# Reshaping a nanobody against a Vibrio protein's helical surface

The starting design was a nanobody modelled against a mostly helical patch of Factor VIII intron 22 protein from Vibrio, using all three CDR loops and part of its framework.

Starting nanobody: EVKLVESGGGLVQPGGSLRLSCAASGSLSNFLAIGWYRQTPGKQRDLVADITSRGRLLYGDSVKGRFTISRDNTKNTVYLQMNSLKPEDTAVYYCYGFSRSLLNYWGQGTQVTVSS

Target, possibly one domain of the protein: MDSLHHQIFRNIDNYRLKAQDLKTEMYLCEAVLTKSNGCERALHAYNDACQKLVRRSQEVGDDYCAIRVLKKLHYALVNEMNNPDRGQAFRHKSYLLACDTLVEMCRLYRLYENEPRAQMCQEEFSRSITCNHPPKSH

Numbering runs sequentially along each chain, without an antibody scheme. The nanobody's CDR2 gathered D50, T52, R56 and L58 around target R107, while its R54 paired with target D100. Binder L32 and F98 met at target V103, and binder L102 lay against target F125 and S126. From the framework, L47 touched target L111, and D46 sat near a like charge, target E113.

Nothing here was measured: the structures were computed, and each replacement's effect was inferred from a model's assessment of the interface. Every mutant was compared with its parent, the best design up to that point.

## 1. D50E

When D50E was introduced, the predicted verdict was impaired binding. The binder's aspartate had rested against target R107 and formed a salt bridge with it, whereas the mutant could not be placed reliably. Glutamate keeps the charge but adds a carbon, suggesting that reach mattered.

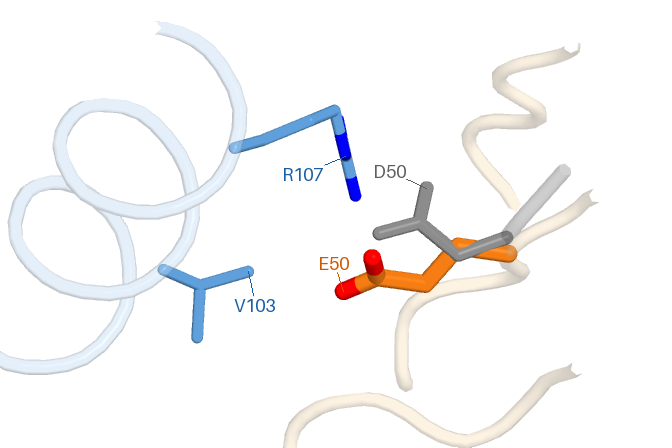
D50E beside target V103 and R107, with the old side chain in gray, the new one in orange and target residues in blue. The close-ups each come from a single predicted structure, whose polar contacts are dashed; the description keeps to bonds found in a majority of the models.

## 2. L32F

Per the model, L32F probably impaired recognition severely. This CDR1 leucine had nestled against target C99 and V103. Phenylalanine is also hydrophobic, but it yielded no convincing complex, perhaps because its rigid ring fitted the patch poorly.

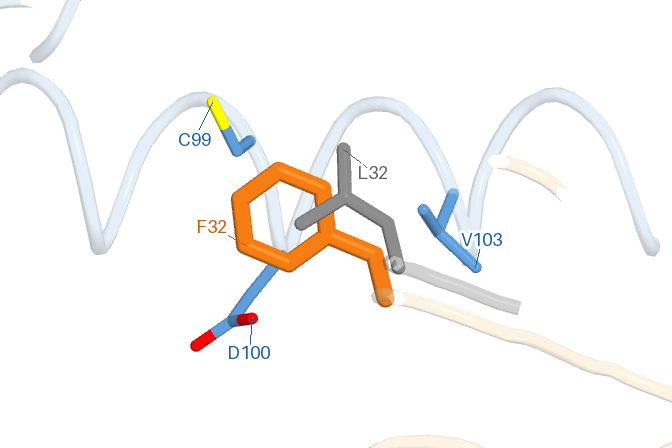
L32F with target C99, D100 and V103.

## 3. D50N

With D50N, computed binding came out far weaker than the parent's, and the binder's position became uncertain. Asparagine has nearly the shape of aspartate but no charge, so losing the salt bridge to target R107 was the likely cost.

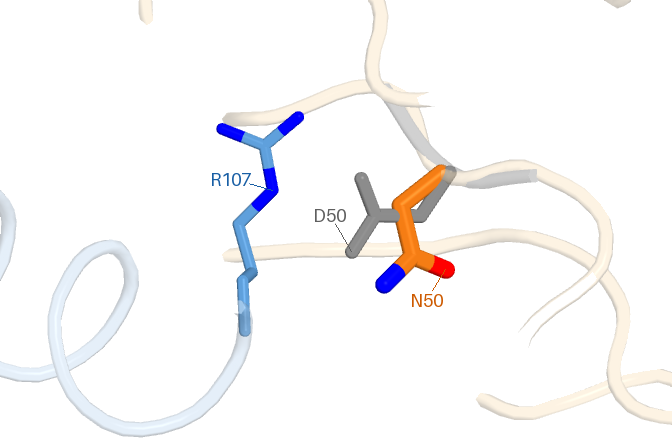
D50N laid onto the parent's pose, beside target R107.

## 4. L57Q

Following L57Q, the nanobody was predicted to bind more weakly. This CDR2 leucine had only grazed target R107, yet the more polar glutamine left no dependable pose. The contacts did not explain the loss.

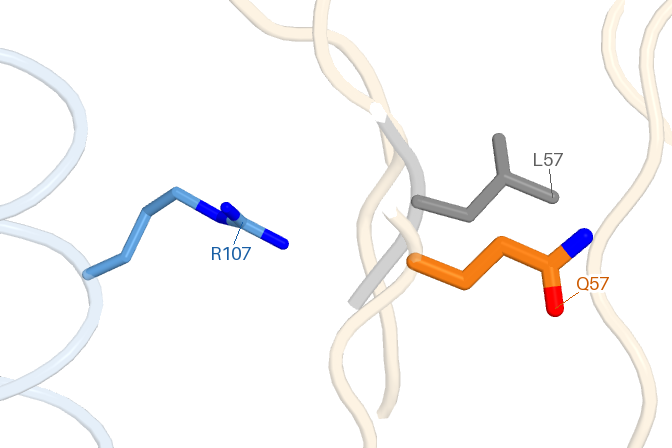
L57Q near target R107.

## 5. F98H

After F98H, the binder was expected to hold much more loosely, and no clear arrangement emerged. The CDR3 phenylalanine had covered target L102, V103 and Q122. Histidine's smaller, more polar ring was presumably a poor partner for that largely greasy surface.

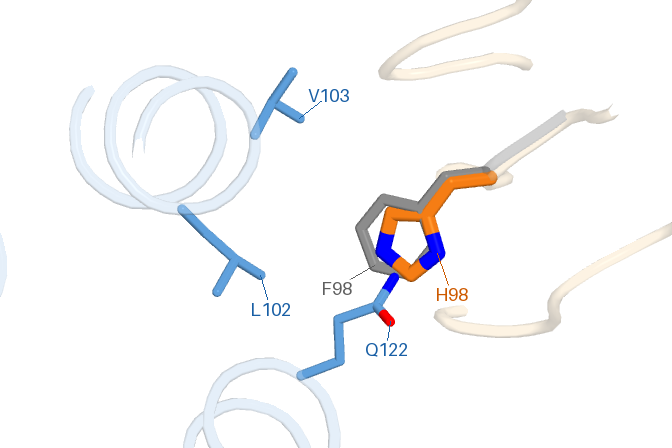
F98H superimposed on the parent's pose, with target L102, V103 and Q122.

## 6. D50Y

Introducing D50Y brought a prediction of sharply impaired binding, with no trustworthy pose. Tyrosine removed the charge that had paired with target R107 and added bulk. Alongside the glutamate and asparagine mutants, this suggested that binder position 50 needed an acid, preferably a short one.

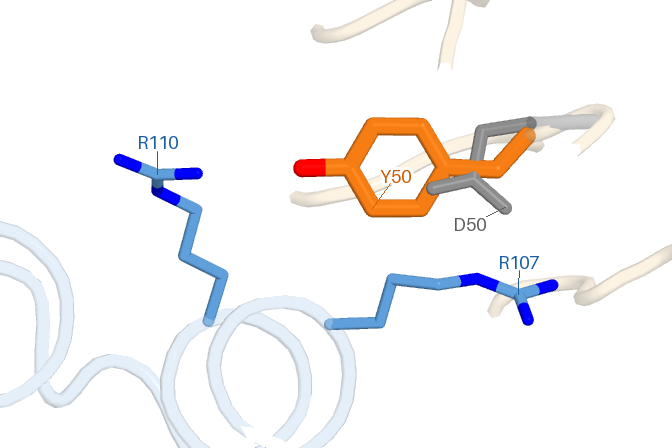
D50Y laid onto the parent's pose, near target R107 and R110.

## 7. Y96K

According to the model, Y96K probably did serious harm to recognition. The CDR3 tyrosine had hydrogen-bonded to target R110, while the mutant found no settled position. Lysine may have both lost that bond and brought a repelling positive charge toward the arginine.

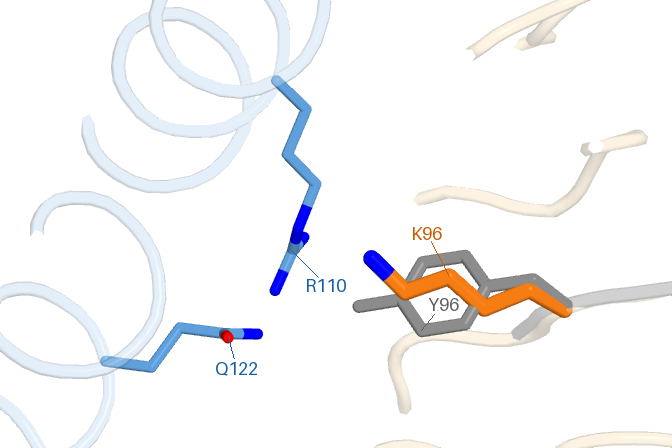
Y96K overlaid on the parent's pose, with target R110 and Q122.

## 8. T52S

With T52S, predicted binding fell below the parent's, and the pose was doubtful. The binder's threonine had leaned on target R107. Serine retains the hydroxyl but lacks the methyl group, which may have supplied packing or helped shape CDR2.

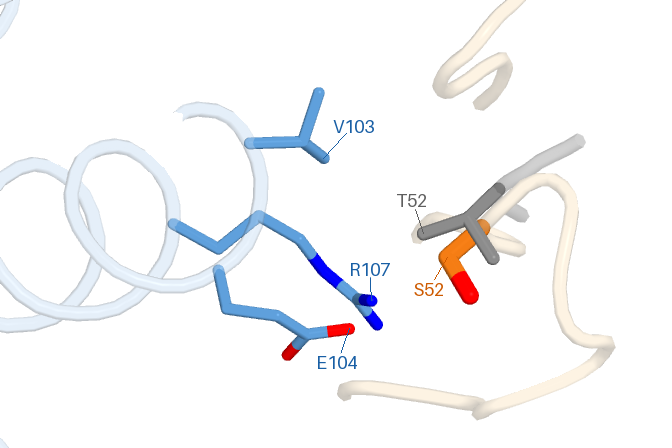
T52S with target V103, E104 and R107.

## 9. L58E

Following L58E, modelled binding was much weaker, and the complex was poorly defined. The binder's leucine had lain against target R107. An acid might seem a natural partner, but arginine also has a hydrocarbon stem, and nonpolar contact apparently mattered more here.

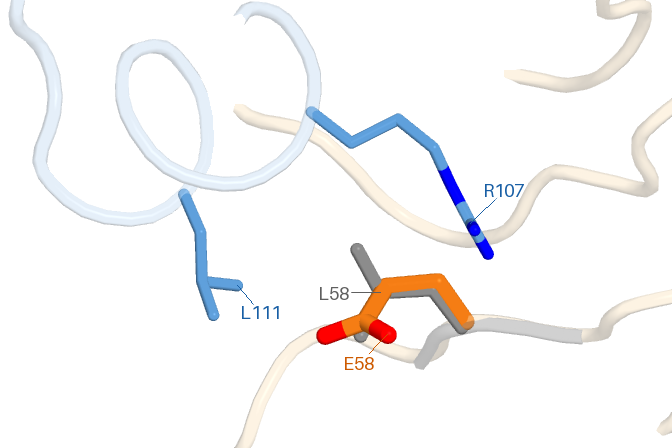
L58E placed on the parent's pose, beside target R107 and L111.

## 10. R54P

After R54P, a looser hold was predicted, without a reliable placement. The binder's arginine had touched target D100 and made a salt bridge to it. Proline cannot form that pair, and its constrained backbone may also have disturbed the loop. The starting design remained the parent.

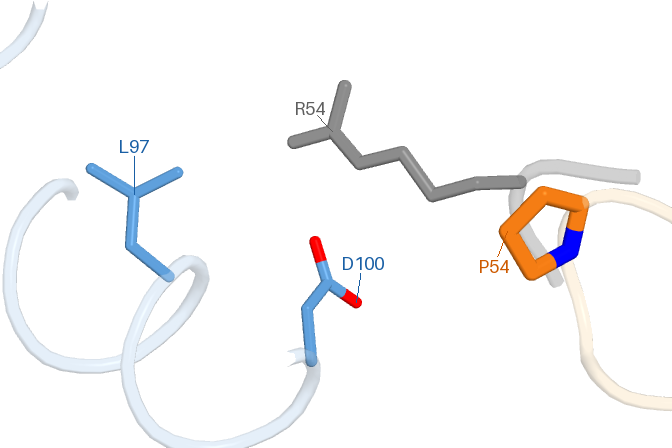
R54P near target L97 and D100.

## 11. R56S

When R56S was introduced, the predicted verdict was greatly improved binding. The binder's arginine had made a hydrogen bond to target Q51, a salt bridge to target E104 and a backbone hydrogen bond to target R107, but it also sat near the positive target R55.

Serine kept the backbone bond and added another hydrogen bond to target R107, giving up the other partners. Elsewhere, binder L58 gained contact with target L111, while binder D50 lost its packing against target R107 but kept the salt bridge. Relief from repulsion and the new hydrogen bond plausibly outweighed the losses. This mutant became the parent.

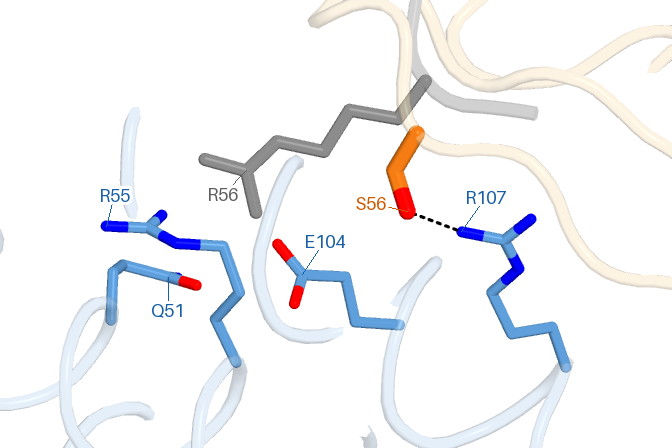
R56S among target Q51, R55, E104 and R107.

## 12. R100W

Per the model, R100W probably left recognition about as it was. The CDR3 arginine had merely brushed target Y95, whereas tryptophan spread over target L96, C99, P135 and K136. However, binder L58 lost its contact with target L111, possibly offsetting the gain. The replacement was not carried forward.

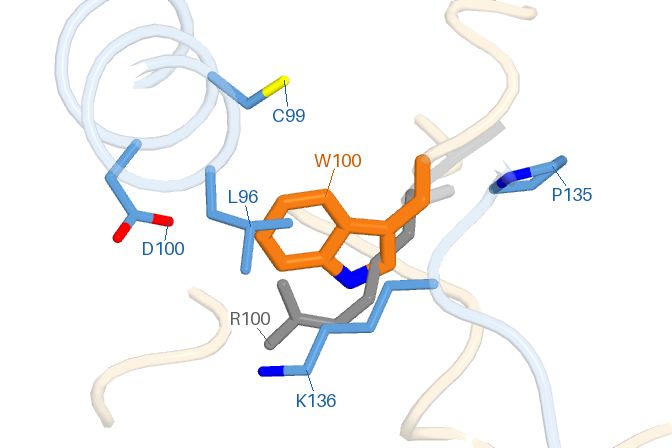
R100W with target L96, C99, D100, P135 and K136.

## 13. S56N

With S56N, computed binding came out far weaker than the parent's. Asparagine preserved the backbone hydrogen bond to target R107 but lost the additional bond that serine had made. Polarity alone seemed insufficient, and serine's short reach probably put its hydroxyl just where the target could use it.

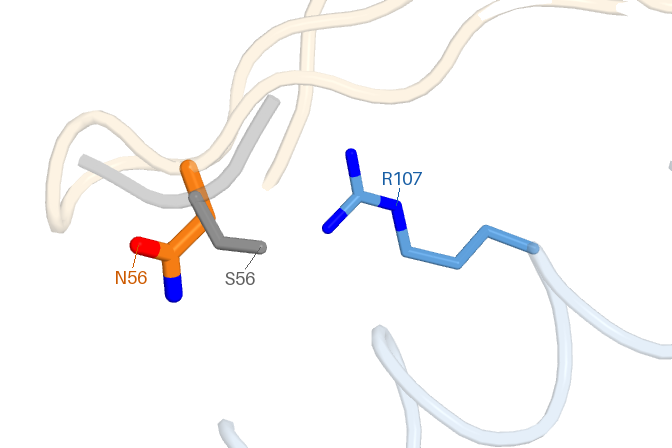
S56N beside target R107.

## 14. Y59M

Following Y59M, the nanobody was expected to bind more weakly. Its tyrosine had made only glancing contact with target L111, and methionine made no consistent contact. So small a difference did not account for the result, though the ring might have supported the nanobody's own structure.

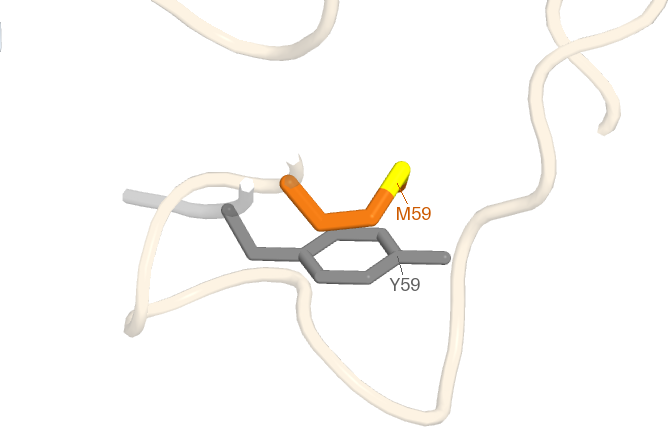
Y59M, with no target residue close enough to be drawn.

## 15. L32V

After L32V, the modelled hold was much looser and the pose uncertain. Valine is shorter than leucine and branches nearer the backbone, so it may have fallen short of target C99 and V103. Since phenylalanine had also fared badly, this site appeared to depend on leucine's particular size and shape.

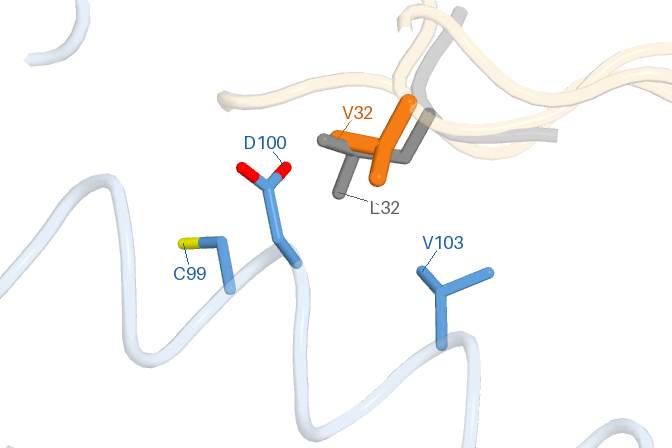
L32V with target C99, D100 and V103.

## 16. A33L

Introducing A33L brought a prediction of improved binding. The CDR1 alanine had scarcely reached target V103, while leucine settled against it. The longer side chain probably filled spare room, extending the hydrophobic cover provided by binder L32 and F98. A33L joined R56S in the parent.

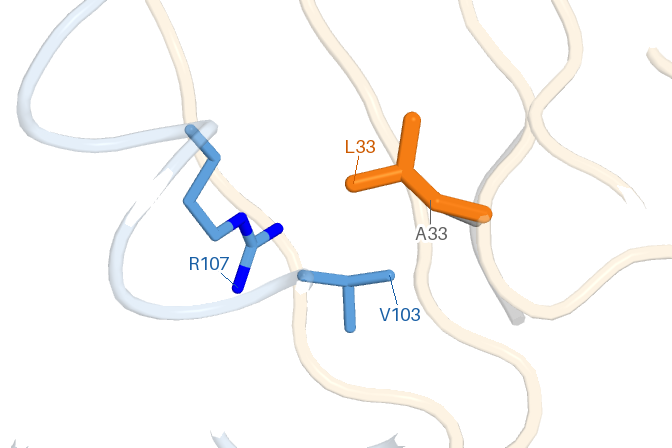
A33L beside target V103 and R107.

## 17. T52F

In the model's view, T52F probably impaired recognition greatly, and no credible pose emerged. In this parent, the binder's threonine only skimmed target V103 and R107, but light contact need not mean room for a ring. Given the earlier loss with serine, threonine's compact, branched shape seemed to suit the position.

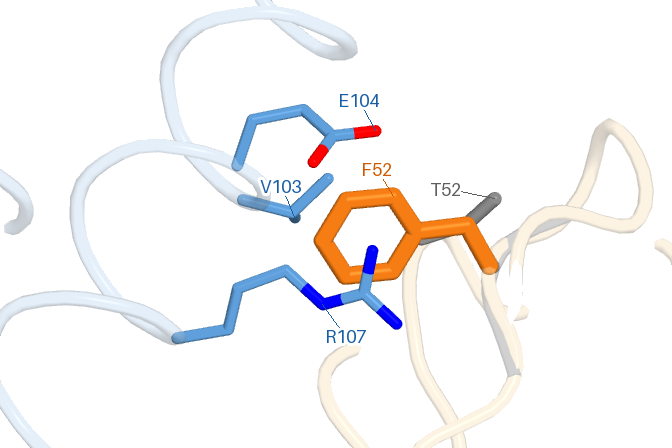
T52F laid onto the parent's pose, with target V103, E104 and R107.

## The final design

The best design was A33L+R56S, which had a confidently modelled interface and was predicted to bind far better than the starting nanobody.

Final sequence: EVKLVESGGGLVQPGGSLRLSCAASGSLSNFLLIGWYRQTPGKQRDLVADITSRGSLLYGDSVKGRFTISRDNTKNTVYLQMNSLKPEDTAVYYCYGFSRSLLNYWGQGTQVTVSS

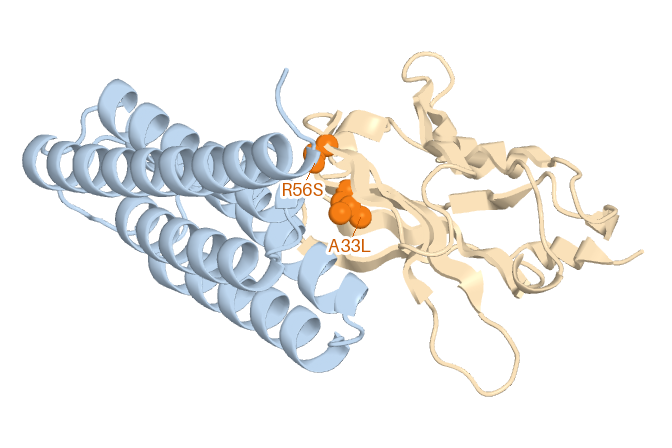
The whole final complex, with the target in pale blue, the binder in pale orange and the A33L and R56S side chains as orange spheres.

## What this target wants from a binder

The predictions favored a close fit around target R107: a short acid at binder position 50, a small hydrogen-bonding serine at 56, and a leucine at 58 that also reached target L111. Around target V103 they favored hydrophobic side chains, with leucines at binder positions 32 and 33 and phenylalanine at 98.

They also supported keeping binder R54 opposite target D100 and binder Y96 opposite target R110. Binder L47 against target L111, and binder L102 against target F125, S126 and I129, completed the modelled packing, although neither was varied.

The changes to avoid, by these predictions, were neutralizing or lengthening binder D50, resizing binder L32 or T52, making binder L58 or F98 more polar, and placing positive charge near target R55 or R110. Even binder L57 and Y59, which hardly met the target, were favored over the replacements tried.